# Designing a minibinder for a DUF1653 protein

A phenylalanine sits on a β-strand of the target, a DUF1653 domain-containing protein from Neisseriaceae, where the backbone is free to pair with a binder strand. Around it lie other nonpolar side chains, along with glutamates and arginines.

Target sequence: MSSNETSKPTEGFYIEASFDRIIAKEKKDREGNTYKAYYVGVIVRTEEATSLYQLKTKSPELYTKYKSGDPLRVRVMPRAFKDFLYFTIVE

Starting binder, 89 residues: QNYNVIILYFYLPGNPKRKLRLRIEKPPGKEFKVKPNTKLDPDDVLEIIKYLKKMLKDNDDDDDTKKTLKIMLRVFMKIYRQLLRRRRQ

Predicted starting complex, target first:
């Protein structure tokens, strides 16, 4: 029996945060069709501020095991749109 | 309107203990700024550049994602060139 704890993180950008909750938002496309978008809500604390971020995910089921406050490290792709910074989780 | 500021970590390949702490700022009406809190090794910055080029070659990204990747690539290329110039001094 082996307790192999070594796992290499995949190369990339990561956010380290506290899990808050899974968020589902109803949205409309250009044709007016309704669809759901899912996000992982997280709390990030720095020396300057505590901030809430919503990290877009295609796979919300991966996060149902987390409780509010649990440490979370997720791989993300940053995206800027106008004056806002967005993140998509890369699963 | 406040700055968008976040801390991202870049994990280098091969060693889970090697990560770069990057402060990313998006001021209103301006491009990304990256302010590392630690002294950067040019080889580590080169790994970020290689990663960004690889992500750009993946044609599955939308236009906004491609634009962000190009901005980040330009930022890290500038950092890399500055680090190489300082090494010669």
């Amino acid at each position: 029996m082996s307790s192999n704890e070594t796992s290499k993180p995949t190369e990339g950008f990561y956010i380290e945060a506290s899990f808050d909750r899974i968020i589902a938002k109803e949205k409309k496309d250009r044709e007016g069709n309704t669809y759901k978008a899912y996000y992982v809500g997280v709390i990030v604390r720095t020396e300057e501020a505590t901030s809430l971020y919503q990290l877009k995910t295609k796979s919300p089921e991966l996060y149902t095991k987390y409780k509010s406050g649990d440490p979370l490290r997720v791989r993300v792709m940053p995206r800027a749109f106008k004056d806002f910074l967005y993140f998509t989780i890369v699963e | 309107q406040n700055y968008n500021v976040i801390i991202l970590y870049f994990y280098l390949p091969g060693n889970p203990k090697r990560k770069l702490r990057l402060r990313i700022e998006k001021p209103p009406g301006k491009e990304f700024k990256v302010k590392p809190n630690t002294k950067l090794d040019p080889d580590d910055v080169l790994e970020i550049i290689k990663y960004l080029k690889k992500m750009l070659k993946d044609n599955d990204d939308d236009d906004d994602t491609k634009k962000t990747l190009k901005i980040m690539l330009r930022v890290f290329m500038k950092i890399y060139r500055q680090l190489l110039r300082r090494r010669r001094q």

All structures and outcomes here are computed predictions, untested by experiment. Target residues are labelled as such, and all others belong to the binder.

The binder's first strand pairs with target Gly12 and Tyr14, on either side of that phenylalanine, target Phe13. Its second strand and two helices also reach the ring, and the second helix crosses target Met77 to Ala80. Each mutant is made from, and compared with, the best design so far.

## The loops and helices

What happens with Leu22Pro, Pro27Lys, Pro28Glu and Glu47Ala? Leu22, in the second strand, rests on target Phe13. In the following loop, Pro27 has no steady partner and Pro28 grazes target Asp83. Glu47, in the first helix, lies near the like charge of target Glu11.

Result: The mutant ranks far lower and is dropped. The model cannot place it confidently. Proline may disrupt the strand because it lacks a backbone NH, though the other edits could contribute.

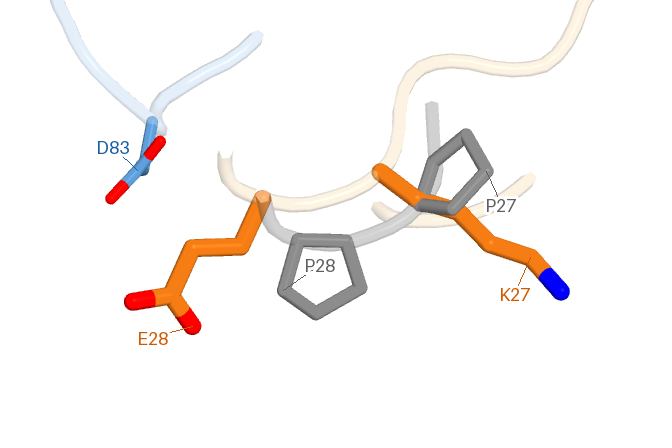
Pro28Glu and Pro27Lys near target Asp83, with old side chains gray, new ones orange and target residues blue. In every panel, a dashed line is a polar contact in that particular model; a bond that most other predictions lack is treated as absent in the text.

How do the helix edits Asn59Tyr and Asp64Asn fare? Asn59 makes no steady contact, while Asp64 forms a salt bridge with target Arg79.

Result: The pair is expected to enhance affinity and is kept. Tyr59 finds no steady partner, Asn64 only brushes target Arg79, Ala80 and Phe81, and Asn4 gains contact with target Phe84. These contacts do not clearly explain the gain.

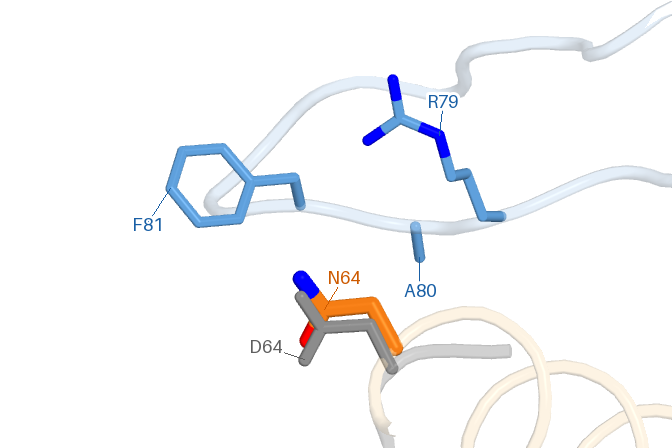
Asp64Asn beside target Arg79, Ala80 and Phe81.

What follows from Asn4Val with Ile48Trp? Asn4, in the first strand, touches target Phe84 and hydrogen-bonds to the backbone of target Asp83. Ile48, in the first helix, just reaches target Phe13.

Result: The design is far less likely to bind, by the model, and is discarded. No reliable arrangement emerges. Tryptophan may be too bulky here, but its effect is not isolated.

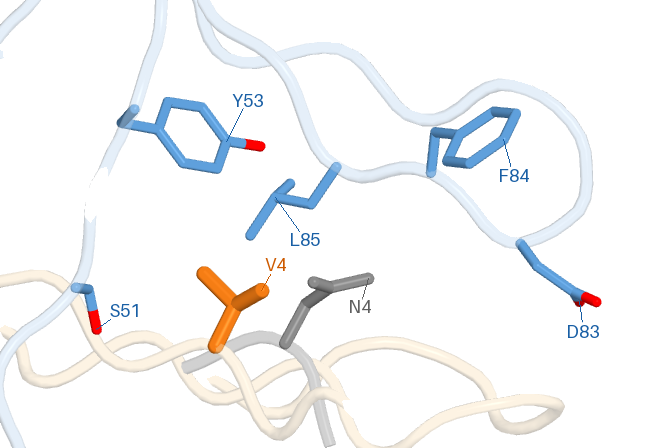
Asn4Val among target Tyr53, Asp83, Phe84 and Leu85.

What about Asn4Gly with Asp61Glu? Asn4 has the same partners, and the loop residue Asp61 lightly touches target Lys58.

Result: The rank is about the same, so neither edit is kept. Gly4 loses its contacts, but Tyr3 meets target Asp83 and Phe84, and Glu61 forms a salt bridge with target Lys58. Gains and losses may cancel.

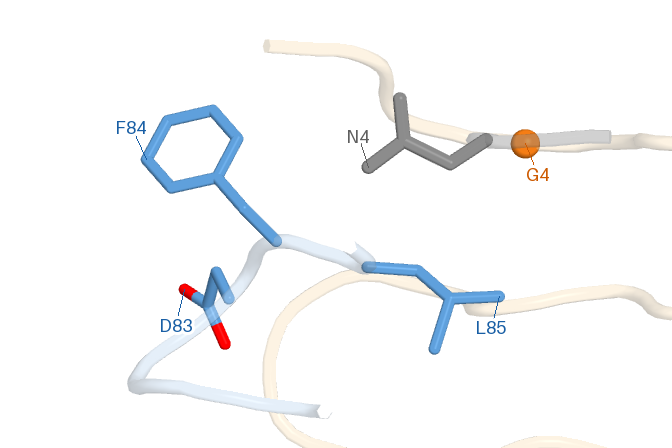
Asn4Gly near target Asp83, Phe84 and Leu85.

How does the first helix respond to Glu47Asn and Tyr51Met? Glu47 sits near target Glu11, and Tyr51 covers target Glu11, Gly12 and Phe13.

Result: The pair is computed to be strongly unfavorable and is rejected. Asn47 has no steady contact, Met51 touches the same residues as tyrosine did, and Phe10 loses target Glu11. A flat ring may cover the target's glycine better than a flexible chain does.

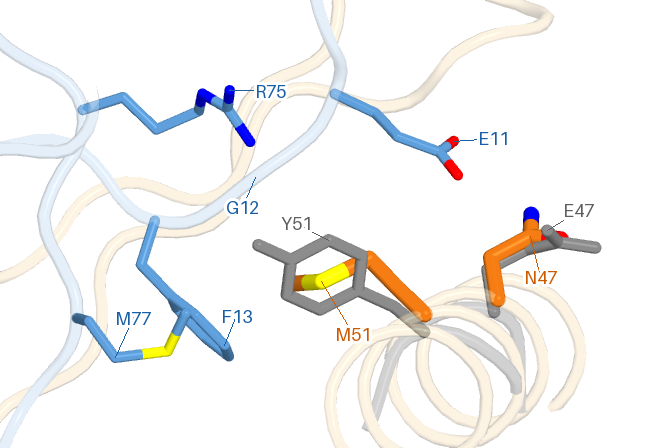
Tyr51Met and Glu47Asn beside target Glu11, Gly12 and Phe13.

## The strands and their nonpolar neighbors

What do Arg23Glu and Phe32Leu do? Arg23, in the second strand, makes a salt bridge with target Glu48, and Phe32 reaches from a loop to target Leu85.

Result: The mutant ranks higher and becomes the best design so far. Glu23 has no steady partner, while Leu32 stays on target Leu85 and Ile6 joins it. Repacking there may outweigh the loss of the salt bridge and some first-strand contacts.

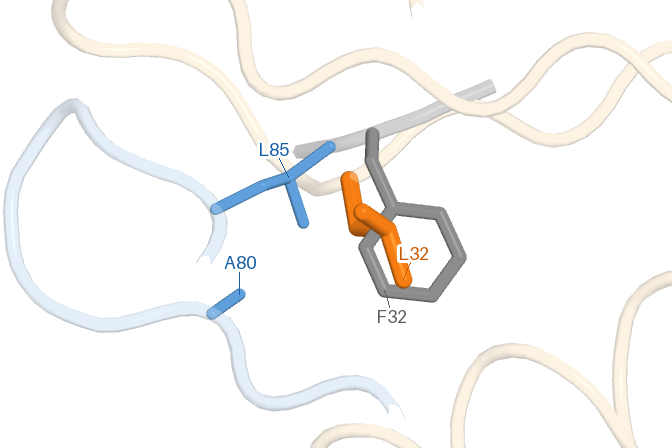
Phe32Leu next to target Ala80 and Leu85.

What comes of Asn4Leu, Ile6Thr, Tyr9Phe and Met55Leu? Asn4 bonds to the backbone of target Asp83, and Ile6 lies against target Tyr53, Leu85 and Phe87. Tyr9 pairs with target Tyr14 and touches target Glu16, while Met55 meets target Met77.

Result: Predicted affinity hardly changes, and the edits are set aside. Leu4 touches target Ser51, Thr6 hydrogen-bonds to target Tyr53, and Leu55 eases off target Met77 as Tyr59 reaches it. Phe9 keeps tyrosine's contacts, suggesting that the hydroxyl is dispensable.

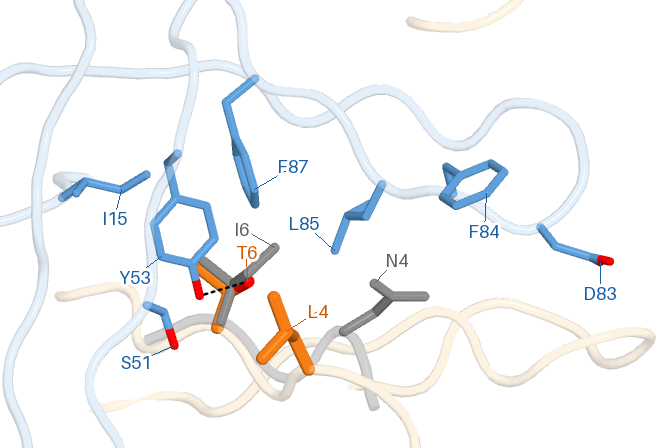
Ile6Thr and Asn4Leu among target Ser51, Tyr53, Leu85 and Phe87.

How do Leu8Phe and Glu25Asp compare? Leu8 nestles among target Phe13, Ile15 and Phe87, and Glu25 skims target Leu85.

Result: This design is predicted to bind more weakly and is dropped. Of leucine's partners, Phe8 keeps only target Phe13, while Asp25 behaves much like glutamate. The ring probably fits this hollow less well than branched leucine.

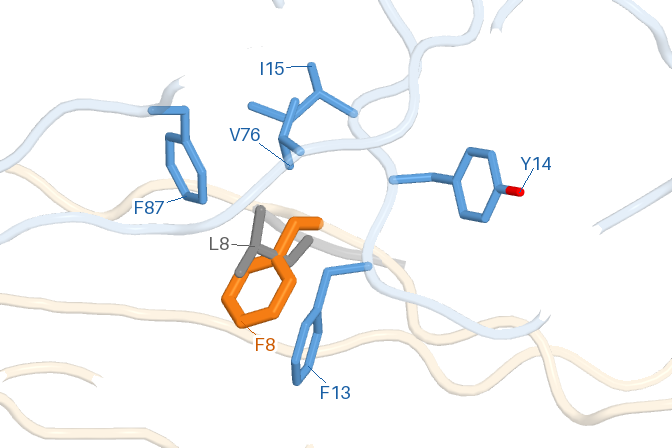
Leu8Phe among target Phe13, Ile15 and Phe87.

What is the effect of Asn4Gln, Lys19Arg, Leu22Val and Thr68Val? Asn4 bonds to target Asp83, Lys19 pairs with target Glu16, and Leu22 touches target Phe13. Thr68, in the second helix, lies on target Pro78 and Arg79 and hydrogen-bonds to the backbone of target Ala80.

Result: The set is computed to be favorable and is carried forward. Gln4 lies against target Phe84 and Leu85, bonding to the latter's backbone. Arg19 keeps the salt bridge, Val22 only grazes target Phe13, and Val68 trades its hydrogen bond for packing against target Ala80 and Leu85. Glutamine's reach and valine's nonpolar surface may both help.

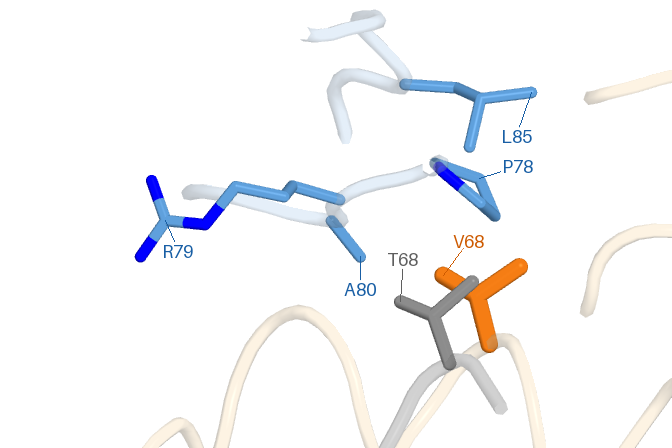
Thr68Val beside target Pro78, Arg79, Ala80 and Leu85.

## Around the paired target strand

What do Pro13Lys and Tyr80Arg change? Pro13, in a loop, touches target Glu11, while Tyr80, in the second helix, has no steady partner.

Result: The mutant ranks about level and is not kept. Lys13 touches target Glu11 without forming a salt bridge, and Arg80 finds no partner, so the new charges appear to add little.

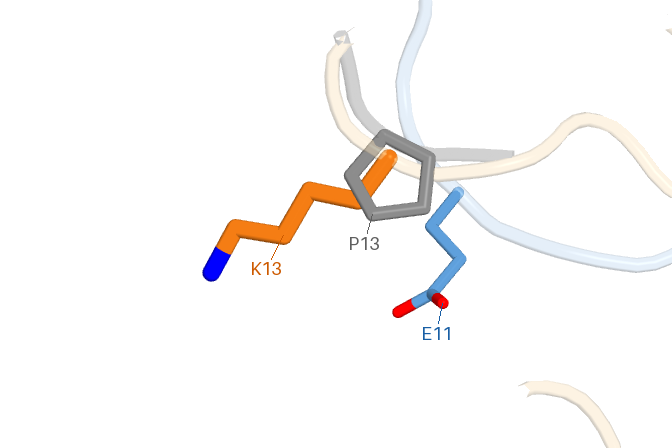
Pro13Lys next to target Glu11.

How does Tyr9Phe fare with Tyr51Asp? Tyr9 contacts target Tyr14 and Glu16, and Tyr51 covers target Glu11 to Phe13.

Result: The edits are expected to reduce affinity sharply and are discarded. The binder's placement becomes uncertain. Because Tyr9Phe was tolerated in an earlier set, suspicion falls on Asp51, which removes a ring and brings negative charge toward target Glu11.

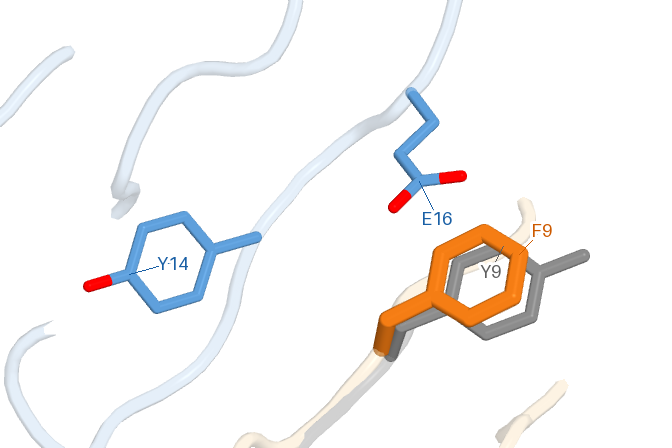
Tyr9Phe beside target Tyr14 and Glu16.

What happens with Pro13Ala, Arg19Phe, Leu32Tyr and Leu69Met? Pro13 touches target Glu11, Arg19 pairs with target Glu16, Leu32 now just brushes target Leu85, and Leu69 rests on target Met77 and Pro78.

Result: Much weaker binding is predicted, and the set is rejected. Ala13 and Phe19 lose their contacts, and Tyr11 loses its hydrogen bond to target Glu16. Tyr32 meets target Ala80 and Leu85, and Met69 keeps leucine's partners. Losing the polar bonds to target Glu16 is a plausible cause.

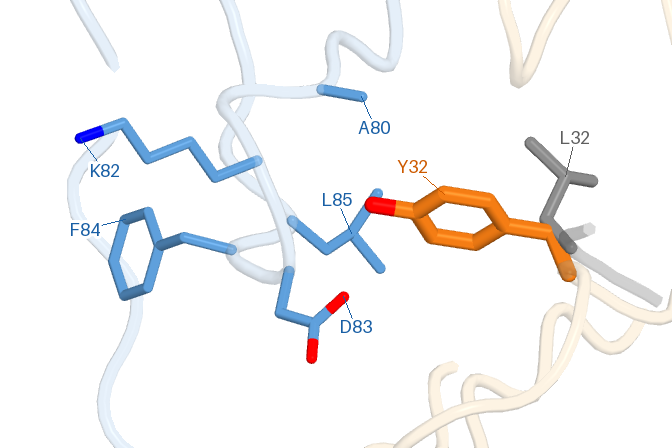
Leu32Tyr near target Ala80, Asp83 and Leu85.

What do the strand edits Ile7Pro and Ile24Leu bring? Ile7 makes glancing contact with target Tyr14, Ile15 and Thr46, as Ile24 does with target Leu85.

Result: The mutant is predicted to bind more tightly, and both edits stay. Pro7 settles against target Val44 and Thr46, and Leu24 against target Leu85 and Phe87, while Val22 closes on target Phe13. Snugger nonpolar packing is the likely reason, even though proline often disturbs strands.

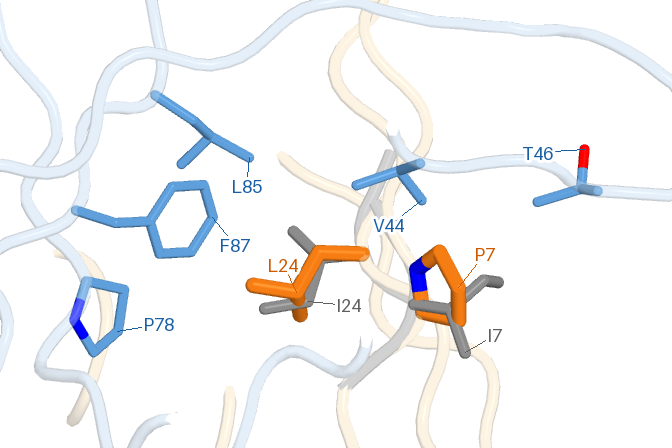
Ile7Pro and Ile24Leu with target Val44, Thr46, Leu85 and Phe87.

How do Tyr9His, Phe10Tyr, Pro13Thr and Asp62Ser perform? Tyr9, Phe10 and Pro13 line the stretch from target Glu11 to Glu16, and the loop residue Asp62 forms a salt bridge with target Arg79.

Result: The design ranks far lower and is dropped. His9 keeps tyrosine's contacts, and Tyr10 and Thr13 hydrogen-bond to target Glu11. However, Ser62 loses the salt bridge, and Asn64 loses its backbone bond to target Ala80. Loosening there may cost more than the new bonds return.

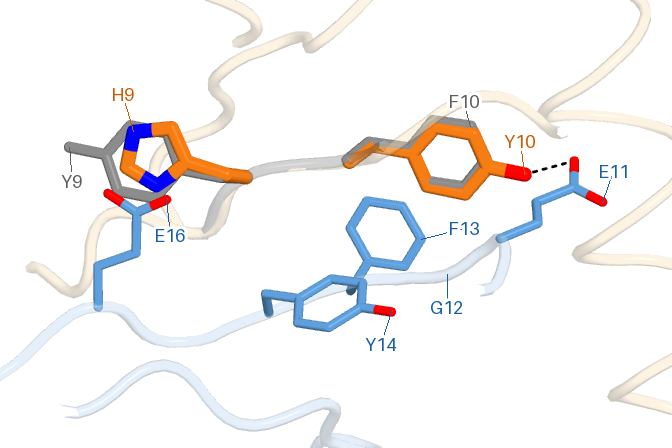
Tyr9His and Phe10Tyr along target Glu11, Phe13, Tyr14 and Glu16.

## The target's aromatic side chains

What follows from the helix edits Ile48Met and Met72Ser? Ile48 grazes target Phe13, while Met72 lies against it.

Result: Binding is less likely, by the model, so neither edit stays. Met48 and Leu52 reach target Phe13, but Ser72 and Val22 do not, and Leu69 loses target Met77. Small, polar serine probably cannot replace methionine's cover of the ring.

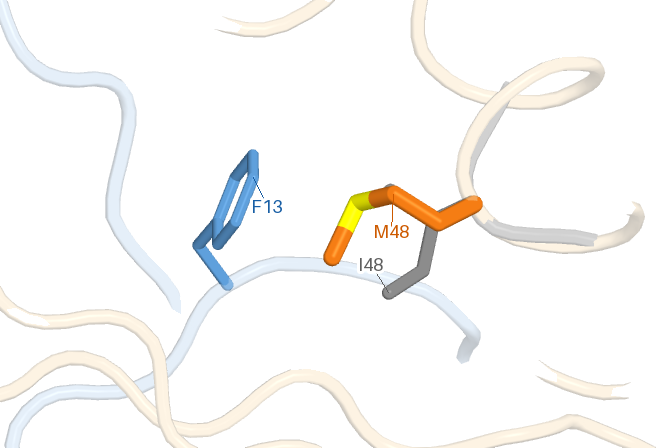
Ile48Met beside target Phe13.

What about Gln4Phe with Tyr59Trp? Gln4 touches target Phe84 and Leu85, bonding to the latter's backbone, and Tyr59 rests on target Met77.

Result: The pair is computed to be unfavorable and is left out. Phe4 touches target Leu85 and Phe87, and Asn2 takes over the hydrogen bond. Trp59 leaves target Met77 and only skims target Arg79. The larger rings may unsettle nearby packing, since Leu24 also loses target Leu85.

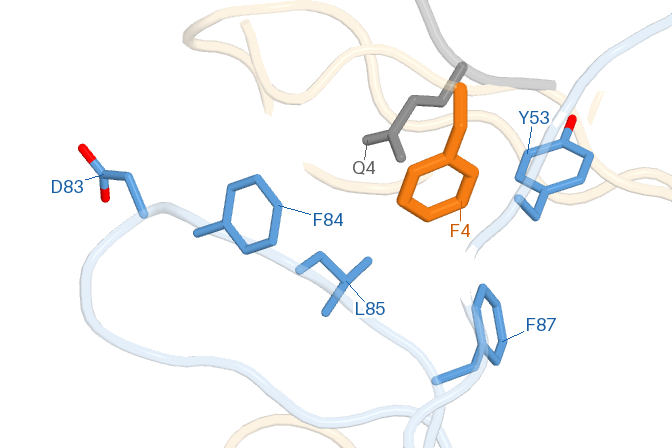
Gln4Phe among target Phe84, Leu85 and Phe87.

What do Phe10Leu, Tyr11Glu, Pro13Thr and Arg19Leu do? Phe10 covers target Glu11 to Phe13, and Pro13 touches target Glu11. Tyr11 lies on target Tyr14 and hydrogen-bonds to target Glu16 and Arg73, while Arg19 pairs with target Glu16.

Result: The mutant ranks lower and is not kept. Leu10 loses target Glu11, with which Thr13 makes a backbone hydrogen bond. The binder's new Glu11 forms a salt bridge with target Arg73, but neither it nor Leu19 bonds to target Glu16, which may explain the decline.

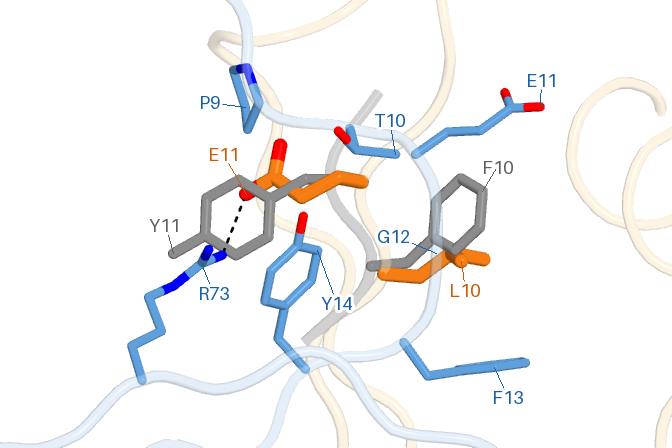
Tyr11Glu and Phe10Leu near target Gly12, Phe13, Tyr14 and Arg73.

## The whole interface

The best design overall comes from the Ile7Pro and Ile24Leu mutant and ranks far higher than the start. It also carries Asn4Gln, Lys19Arg, Leu22Val, Arg23Glu, Phe32Leu, Asn59Tyr, Asp64Asn and Thr68Val.

Final sequence: QNYQVIPLYFYLPGNPKRRLRVELEKPPGKELKVKPNTKLDPDDVLEIIKYLKKMLKDYDDDDNTKKVLKIMLRVFMKIYRQLLRRRRQ

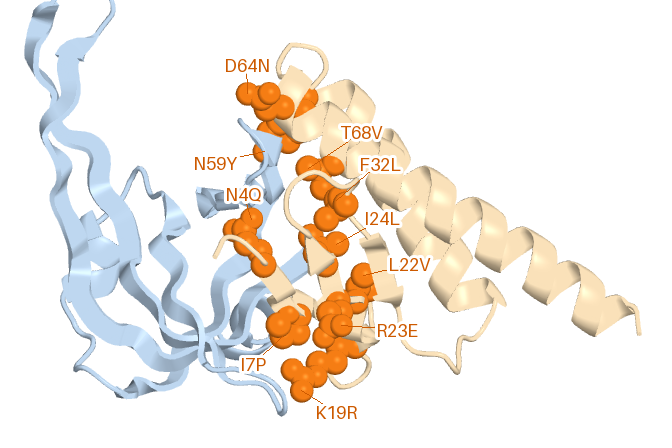
The final complex, with the target pale blue, the binder pale orange and side chains that differ from the start as orange spheres.

Because the edits came in groups, preferences at single positions are inferences. The predictions favor a binder strand paired with target Gly12 and Tyr14, and nonpolar cover for target Phe13: leucine at binder position 8, aromatic rings at 10 and 51, and methionine at 72. They also favor compact nonpolar side chains at 7, 24, 32 and 68, facing target Val44, Pro78, Leu85 and Phe87.

Among polar contacts, they favor Tyr11 and a positive residue at 19 for target Glu16, Asp62 for target Arg79, and bonds from Gln4 and Asn64 to the target's backbone. They weigh against proline at 22, bulky rings at 8 or 48, serine at 72, replacing the ring at 51, and stripping target Glu16 of its polar partners.